The target was a bacterial plasmid stabilization protein.

Target sequence: MKILFSKKAEKYLASLPPRIALHILDRIQKIPEGDIKPLSGRKGEYRLRMGKYRVLFFIEKEDIYVVKIDTRGDIYKH

Starting antibody Fv, numbered sequentially along each chain: VH: QVQLQQPGSELVRPGASVKLSCKASGYTFTNYDIHWVKQRPGQGLEWIGNIIPRFGSTNYNEKFKRKATLTVDTSSNTAYMELSSLTSEDSAVYFCTVLSSDYWGQGTSVTVSS VL: DVVMTQTPLSLPVSLGDQASISCRSSQSLLDEFDINRLHWYLQKPGQSPKLLIYKASNRESGVPDRFSGSGSGTDFTLKISRVEAEDLGVYFCSQSYQFPYTFGGGTKLEIK

Predicted structure:
């Protein structure tokens, strides 16, 4: 299982305090554990909620593809 | 070893419904989506939709949204597709598949005859 | 919907020939991860499709190296360097960029 990040998701992680970024990464690694819901979208995407943070992702060939990370309201504004 | 077991054929009347089964074994059923694909004789492949067993949530090709209903029974590791209001255009082979791992059922041949 | 246009429809060959199959998409299949979400399948009579090439150019496990995939964006090619009898059947391209997933119309590879 690999975790891949879009350029947008990488940039957002780099903007966070390191402690918060590592915590987000830890929760992503534990998928499918956590507060996860499927979303309507172009390709069977999911949202992982982590406090005020949202992780938009999909799964393909057992790999996790992190499309976007942001705060609650912003993740739904593609 | 991974298996997706489908019945070989179904003969049905126009206007009726049929419920096709896809029994999974050899992997953790709730970890992978099940997709359904239609193939008419001598024609290409059409994606019908998928179901996510952990949530029971579905995504449908709009073309099939009023034709197909996807469900799962996680206690028996079985996915189902019900096709309603059957016409001759529904005569086809229907595959279930775990696309992420390239596992396919052998397909169920549905024949709609008057 | 993403339209997948596959050519030729029929490709008659002699054993040992090179074969080339084209697939065009109505929009780019290159995603935000710089991955082309384009795949190639072979279907033999009475069988399910079998994956040959995924993400445009990656051979699936057990697929001979005479199969190669290339292309990016909207134009993709499957090549078979020396056709063998076991390669005969119908080839499909498919996209997993967005729902609904869609397939090319198929190319029947057959003996002259």
């Amino acid at each position: 299982m690999k975790i891949l990040f879009s350029k947008k998701a990488e940039k957002y992680l780099a903007s966070l305090p390191p402690r918060i970024a590592l915590h987000i990464l830890d929760r992503i690694q534990k998928i499918p554990e956590g507060d996860i819901k499927p979303l309507s979208g172009r390709k069977g995407e999911y949202r992982l909620r982590m406090g005020k943070y949202r992780v938009l992702f999909f799964i393909e060939k057992e790999d996790i593809y992190v499309v976007k990370i942001d705060t609650r309201g912003d993740i739904y504004k593609h | 070893q991974v298996q997706l077991q489908q019945p070989g054929s179904e003969l049905v009347r126009p206007g009726a419904s049929v419920k096709l089964s896809c029994k999974a074994s050899g992997y953790t059923f709730t970890n992978y989506d099940i997709h359904w694909v239609k193939q008419r004789p001598g024609q290409g492949l059409e994606w019908i939709g998928n179901i996510i067993p952990r949530f029971g949530s579905t995504n449908y090709n709009e073309k099939f949204k009023r034709k197909a209903t996807l469900t799962v029974d996680t206690s028996s590791n079985t996915a189902y597709m019900e096709l309603s209001s059957l016409t001759s255009e529904d005569s086809a082979v229907y595959f279930c598949t775990v696309l992420s791992s390239d596992y396919w059922g052998q397909g169920t041949s549905v024949t709609v005859s008057s | 919907d993403v339209v997948m246009t596959q050519t030729p429809l029929s490709l008659p060959v002699s054993l040992g020939d090179q074969a080339s199959i084209s697939c065009r998409s109505s929009q780019s299949l290159l995603d935000e991860f710089d991955i082309n979400r384009l795949h190639w399948y072979l279907q033999k009579p009475g069988q399910s499709p079998k994956l040959l090439i995924y993400k445009a150019s990656n051979r699936e496990s057990g697929v001979p190296d005479r199969f190669s995939g290339s292309g990016s964006g909207t134009d993709f090619t499957l090549k078979i360097s020396r056709v063998e009898a076991e390669d005969l059947g119908v080839y499909f391209c498919s996209q997993s960029y967005q729902f609904p997933y869609t397939f090319g119309g198929g190319t029947k590879l057959e003996i002259k």

All structures and effects on binding were computed with a model rather than measured.

The binder bearing heavy S100→K, light F33→Y and light I35→L was predicted to stick to the target far worse than its parent, the starting Fv. Heavy K100 left target K61 for I59. Light Y33 kept most of the old ring's packing and hydrogen-bonded to the target backbone at V66 and V67, while light L35 settled against target Y65. Elsewhere, heavy Y32 lost its hydrogen bond to target E62. Burying a hydroxyl may have cost more than the new bonds repaid, but no replacement was isolated.

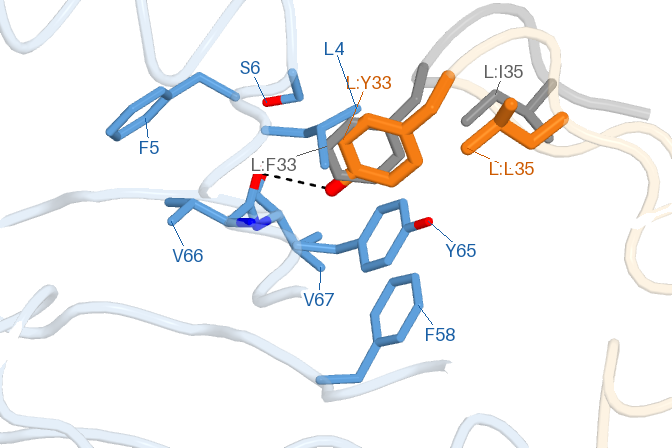
Light F33→Y and I35→L, with old side chains gray, new ones orange, and target L4–S6, F58 and Y65–V67 blue. Dashes in these pictures mark polar contacts in a single prediction; the text follows the consensus of the predictions, so the two can differ.

For the design with heavy F55→Y, light F33→L and light Y97→S, predicted affinity was far lower than the parent's. The original rings had rested on separate patches of the target: heavy F55 on I36, P38 and Y46, light F33 on L4–S6, F58 and Y65–V67, and light Y97 on R42. The variant could not be placed reliably, leaving no new contacts to interpret.

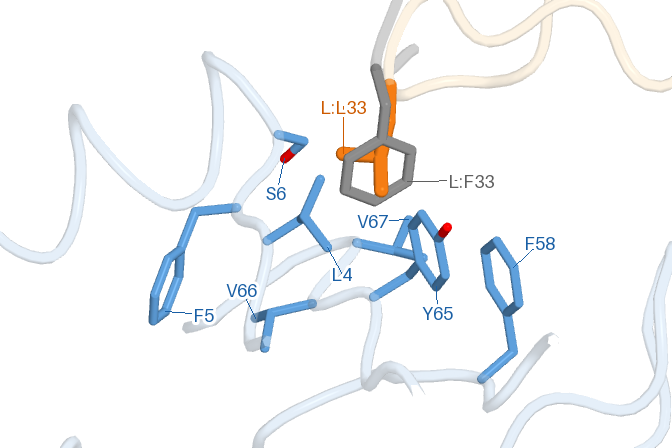
Light F33→L laid onto the parent's pose, among target L4–S6, F58 and Y65–V67.

Introducing light F99→E sharply lowered predicted affinity. Light F99 had lain against target K43 and G44, with a backbone-to-backbone hydrogen bond to R42, and the glutamate version had no dependable binding geometry. Nearby positive charges were apparently not enough to accommodate an acid, perhaps because a carboxylate would have to shed water to lie against this loop.

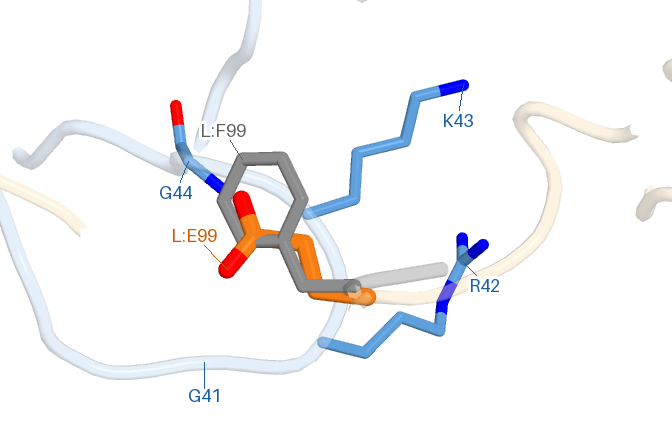
Light F99→E laid onto the parent's pose, beside target G41–G44.

Heavy Y32→F with light Y97→P was likely a setback. Heavy F32 still touched target E62 but lacked the hydroxyl for a hydrogen bond. Light P97 only grazed target R42 and K43, where tyrosine had provided packing and a backbone hydrogen bond to R42. Either loss could have contributed.

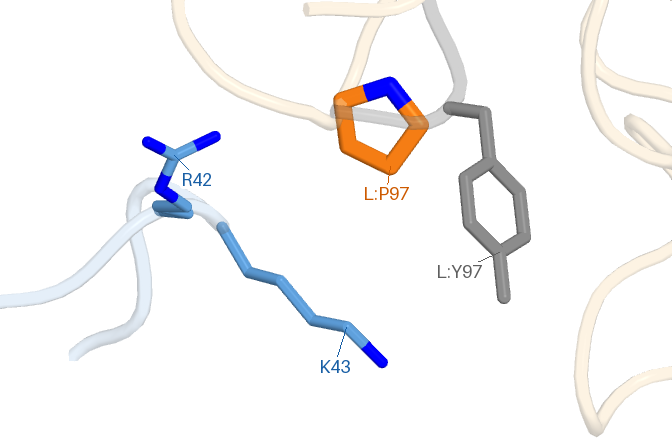
Light Y97→P beside target R42 and K43.

Light F33→L alone was a probable large impairment on the target. The phenylalanine had nestled among target L4–S6, F58 and Y65–V67, and with leucine no convincing complex emerged. Leucine is also hydrophobic, so the site seemed to need the size or flat face of a ring. This replacement could by itself have accounted for the second design's result.

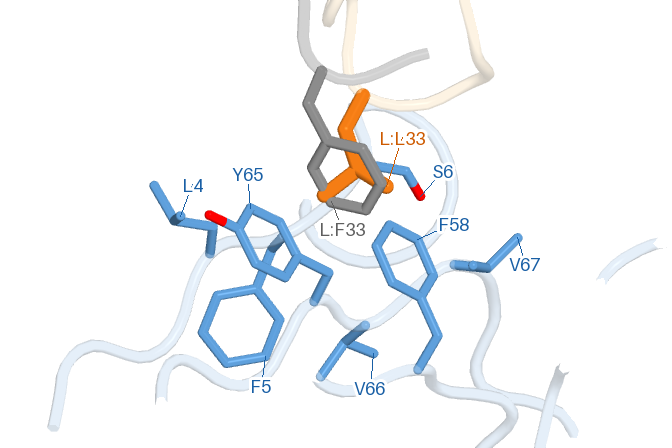
Light F33→L among target L4–S6, F58 and Y65–V67.

The binder bearing heavy Y32→W and light R37→E was expected to hold the target far more weakly than the parent. Heavy Y32 had hydrogen-bonded to target E62, and light R37 had formed a salt bridge with target E60 while leaning on F58 and Y65. The variant's placement was uncertain. An acid facing E60 would plausibly be repelled, though the bulkier tryptophan may also have interfered.

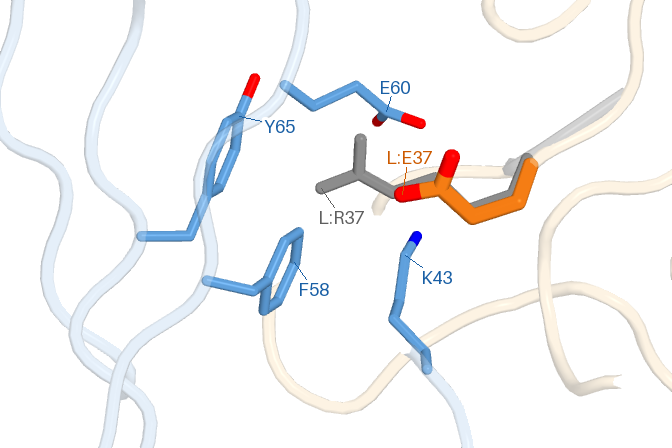
Light R37→E laid onto the parent's pose, near target K43, F58, E60 and Y65.

With heavy I52→Y, light Y97→L and light F99→L, modelled affinity was lower than the parent's. Heavy Y52 kept target Y46 and also reached P38. Light L99 preserved the backbone bond to target R42, but its packing shifted from K43 and G44 to G41 and R42. Light L97 largely let go of target R42. Losing the aromatic rings along this loop may have outweighed the added contacts.

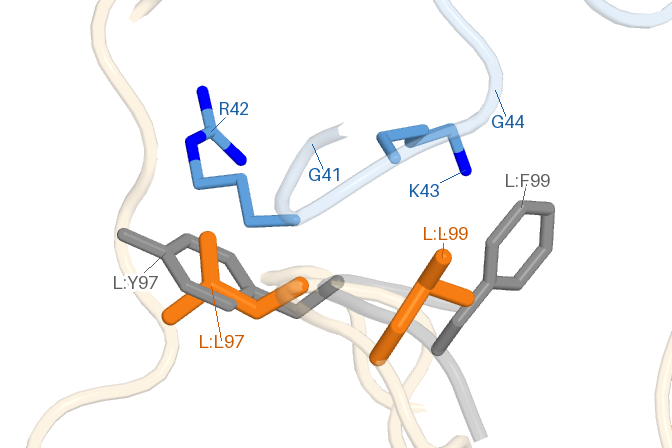
Light F99→L and Y97→L along target G41–G44.

Introducing heavy N31→M, Y32→Q and R54→I raised predicted affinity, and this design became the parent. Heavy M31 packed against target E62, where asparagine had made no lasting contact, while heavy Q32 touched E62 without the former hydrogen bond. Heavy I54 took over the arginine's contact with target P32, which heavy F55 now joined, and heavy S57 gained a hydrogen bond to target Y46. Nonpolar side chains plausibly suited the surface around the proline, but the gain belonged to the replacements as a group.

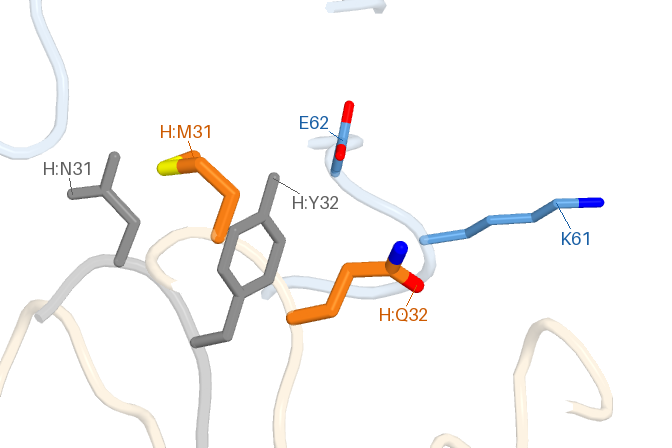
Heavy Y32→Q and N31→M beside target K61 and E62.

Heavy S57→T was likely a wash, and the parent was kept. Serine's hydrogen bond to target Y46 gave way to threonine packing against target P38. The extra methyl group may have exchanged one modest interaction for another of similar worth.

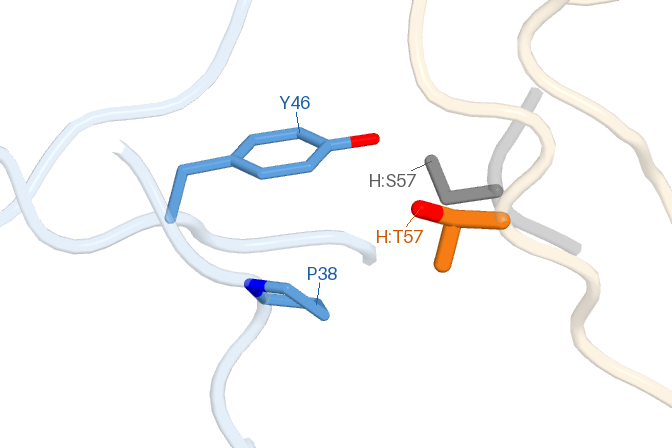
Heavy S57→T near target P38 and Y46.

Heavy I52→L, light D34→K and light F99→Y made a probable wash on the target and were not carried forward. Heavy L52 met target Y46 as isoleucine had. Light K34 lost the salt bridge to target K7 and found no stable partner. Light Y99 retained the phenylalanine's contacts and added a hydrogen bond to the backbone of target G44. The K7 bridge thus looked dispensable, although a gain elsewhere could have masked its loss.

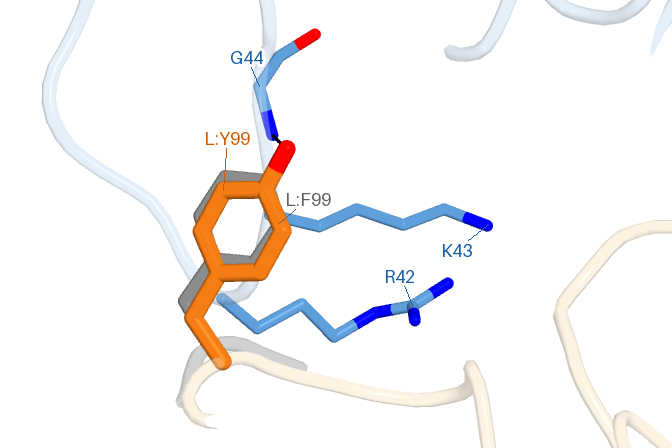
Light F99→Y against target R42, K43 and G44.

The binder bearing light F33→E and Y97→N was predicted to stick far worse than the parent. It lacked both the ring seated by target F58 and Y65–V67 and the ring against target R42, and it yielded no trustworthy pose. Since even leucine had been poorly tolerated at light 33, a charge in that largely nonpolar site was the likelier cause.

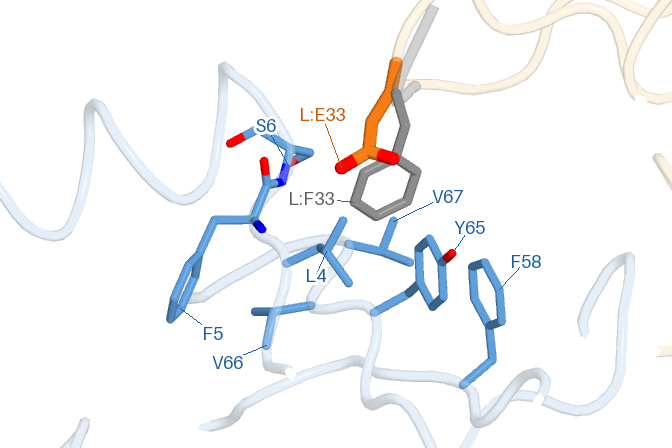
Light F33→E laid onto the parent's pose, among target L4–S6, F58 and Y65–V67.

For light D34→G with light R37→Q, computed affinity was far below the parent's. Glycine gave up the salt bridge to target K7, and glutamine merely brushed target K43 and E60 in place of the bridge to E60. The K7 bridge had been lost before without evident harm, which pointed toward the missing charge at light 37, though glycine might also have loosened the binder's loop.

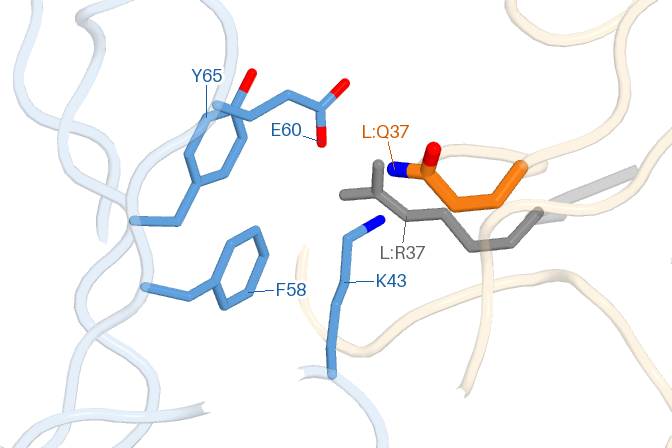
Light R37→Q near target K43, F58, E60 and Y65.

Introducing light R37→K, Y97→I and F99→A lowered predicted affinity. Light K37 maintained the salt bridge to target E60, possibly explaining why the drop was milder than in the glutamine design. Light I97 lost the hold on target R42, while light A99 kept its backbone bond to R42 but no longer covered K43 and G44. Removing both rings had again accompanied a decline.

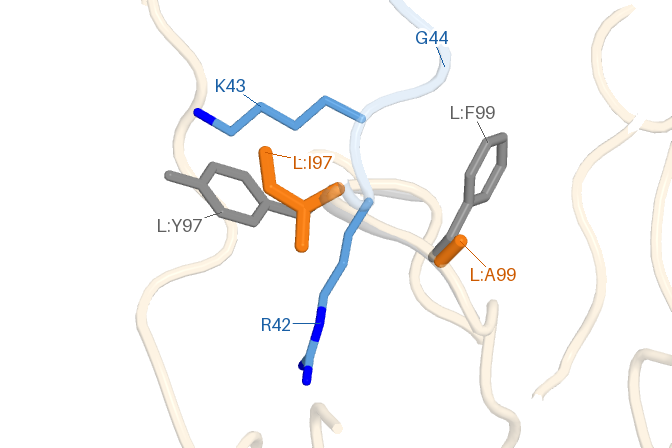
Light F99→A and Y97→I beside target R42, K43 and G44.

Heavy T28→N with heavy F55→Y was likely neutral, so the parent stood. Heavy N28 skimmed target E62 much as threonine had. Heavy Y55 stayed on target I36 and Y46 but traded packing against P32 and I59 for a hydrogen bond to the P32 backbone. This patch appeared to accept either ring.

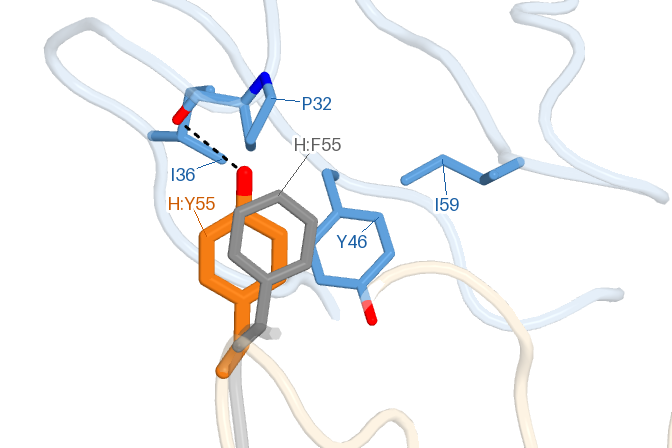
Heavy F55→Y among target P32, I36, Y46 and I59.

Heavy T28→N with heavy I52→L was a probable improvement on the target and became the new parent. Heavy N28 now packed against target E62, which threonine had scarcely reached, and heavy L52 preserved the contact with target Y46. Heavy S100 lost a hydrogen bond to the backbone of target K61. Each replacement had appeared earlier in a neutral design, and these small contact changes did not clearly explain the gain.

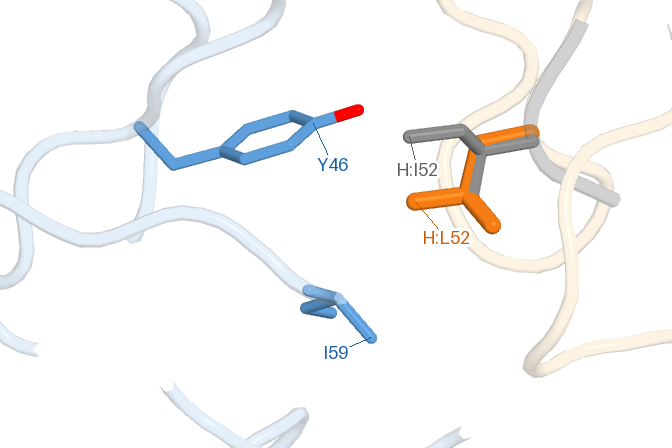
Heavy I52→L beside target Y46 and I59.

The binder bearing light E32→V was predicted to stick better than the parent and took its place. The glutamate had bridged to target R42 and touched V67, but it also sat near the like charge of target E45. Valine rested against target S6, and light D1 picked up a salt bridge to R42. Light Y97 and Q98 gained packing on target K43, although light S96 and Y97 lost backbone hydrogen bonds to that loop. Relieving the repulsion while R42 found another partner may have supplied the benefit.

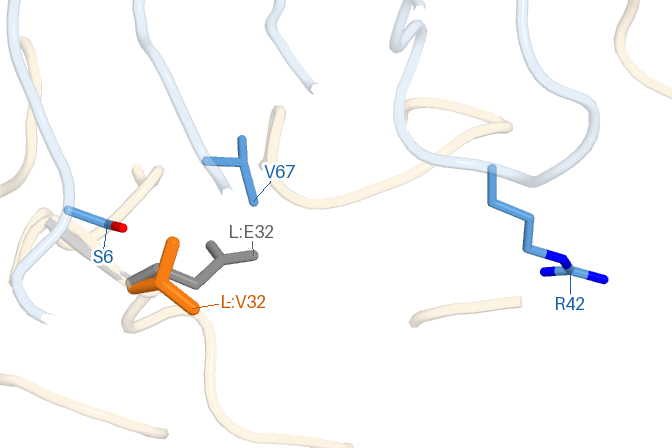
Light E32→V near target S6, R42 and V67.

With heavy S57→A and light R37→L, expected affinity was far lower than the parent's. Heavy A57 touched target Y46 without the serine's hydrogen bond, and light L37 lost the salt bridge to target E60 with no lasting contact in return. The Y46 bond had been lost harmlessly with threonine, so the E60 bridge was the stronger suspect.

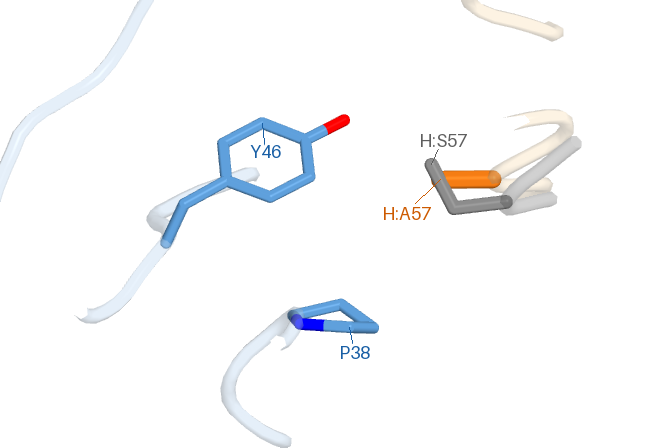
Heavy S57→A near target P38 and Y46.

Introducing light F33→Y, R37→P and F99→R greatly reduced predicted affinity. No reliable pose was obtained, so only the old contacts offered clues. The replacements added a hydroxyl to the ring by target F58 and Y65–V67, removed the charge paired with target E60, and put a positive side chain beside target R42. Any of these could have hurt, as could proline's constraint on the backbone.

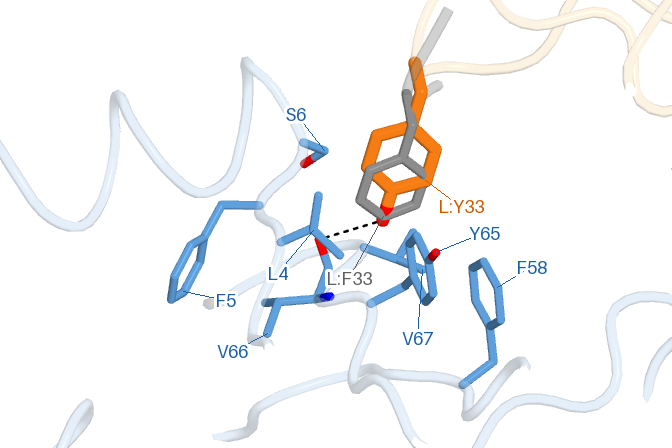
Light F33→Y among target L4–S6, F58 and Y65–V67.

The best design overall carried heavy T28→N, N31→M, Y32→Q, I52→L and R54→I together with light E32→V. It was predicted to bind far better than the starting Fv, with a confidently modelled interface.

Final sequence: VH: QVQLQQPGSELVRPGASVKLSCKASGYNFTMQDIHWVKQRPGQGLEWIGNILPIFGSTNYNEKFKRKATLTVDTSSNTAYMELSSLTSEDSAVYFCTVLSSDYWGQGTSVTVSS VL: DVVMTQTPLSLPVSLGDQASISCRSSQSLLDVFDINRLHWYLQKPGQSPKLLIYKASNRESGVPDRFSGSGSGTDFTLKISRVEAEDLGVYFCSQSYQFPYTFGGGTKLEIK

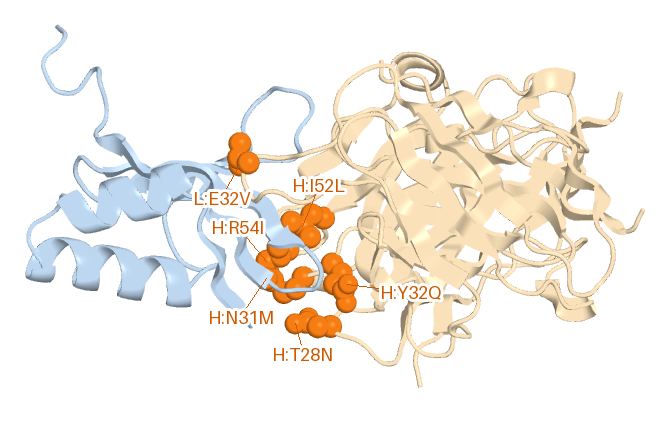
The final complex, with the target pale blue, the binder pale orange, and side chains that differ from the start as orange spheres.

The predictions favored a binder anchored by its light chain. The clearest need was phenylalanine at light 33, seated among target F5, S6, F58 and Y65–V67. A positive charge at light 37, paired with target E60, also appeared central: every design without it fell far behind, although each had other replacements too. Along target R42–G44, the better designs kept tyrosine at light 97 and phenylalanine or tyrosine at light 99, whose backbone bonded to R42. At light 32, valine was preferred to a glutamate lying near target E45.

The heavy chain seemed more adaptable. The favored combination placed nonpolar heavy M31, L52 and I54 and an aromatic ring at heavy 55 over target P32, I36, Y46 and I59, with heavy N28 against target E62 and either serine or threonine at heavy 57. The predictions argued against shrinking light F33 or making it more polar, removing the positive charge at light 37, putting an acid at light 99, or stripping the rings from light 97 and 99.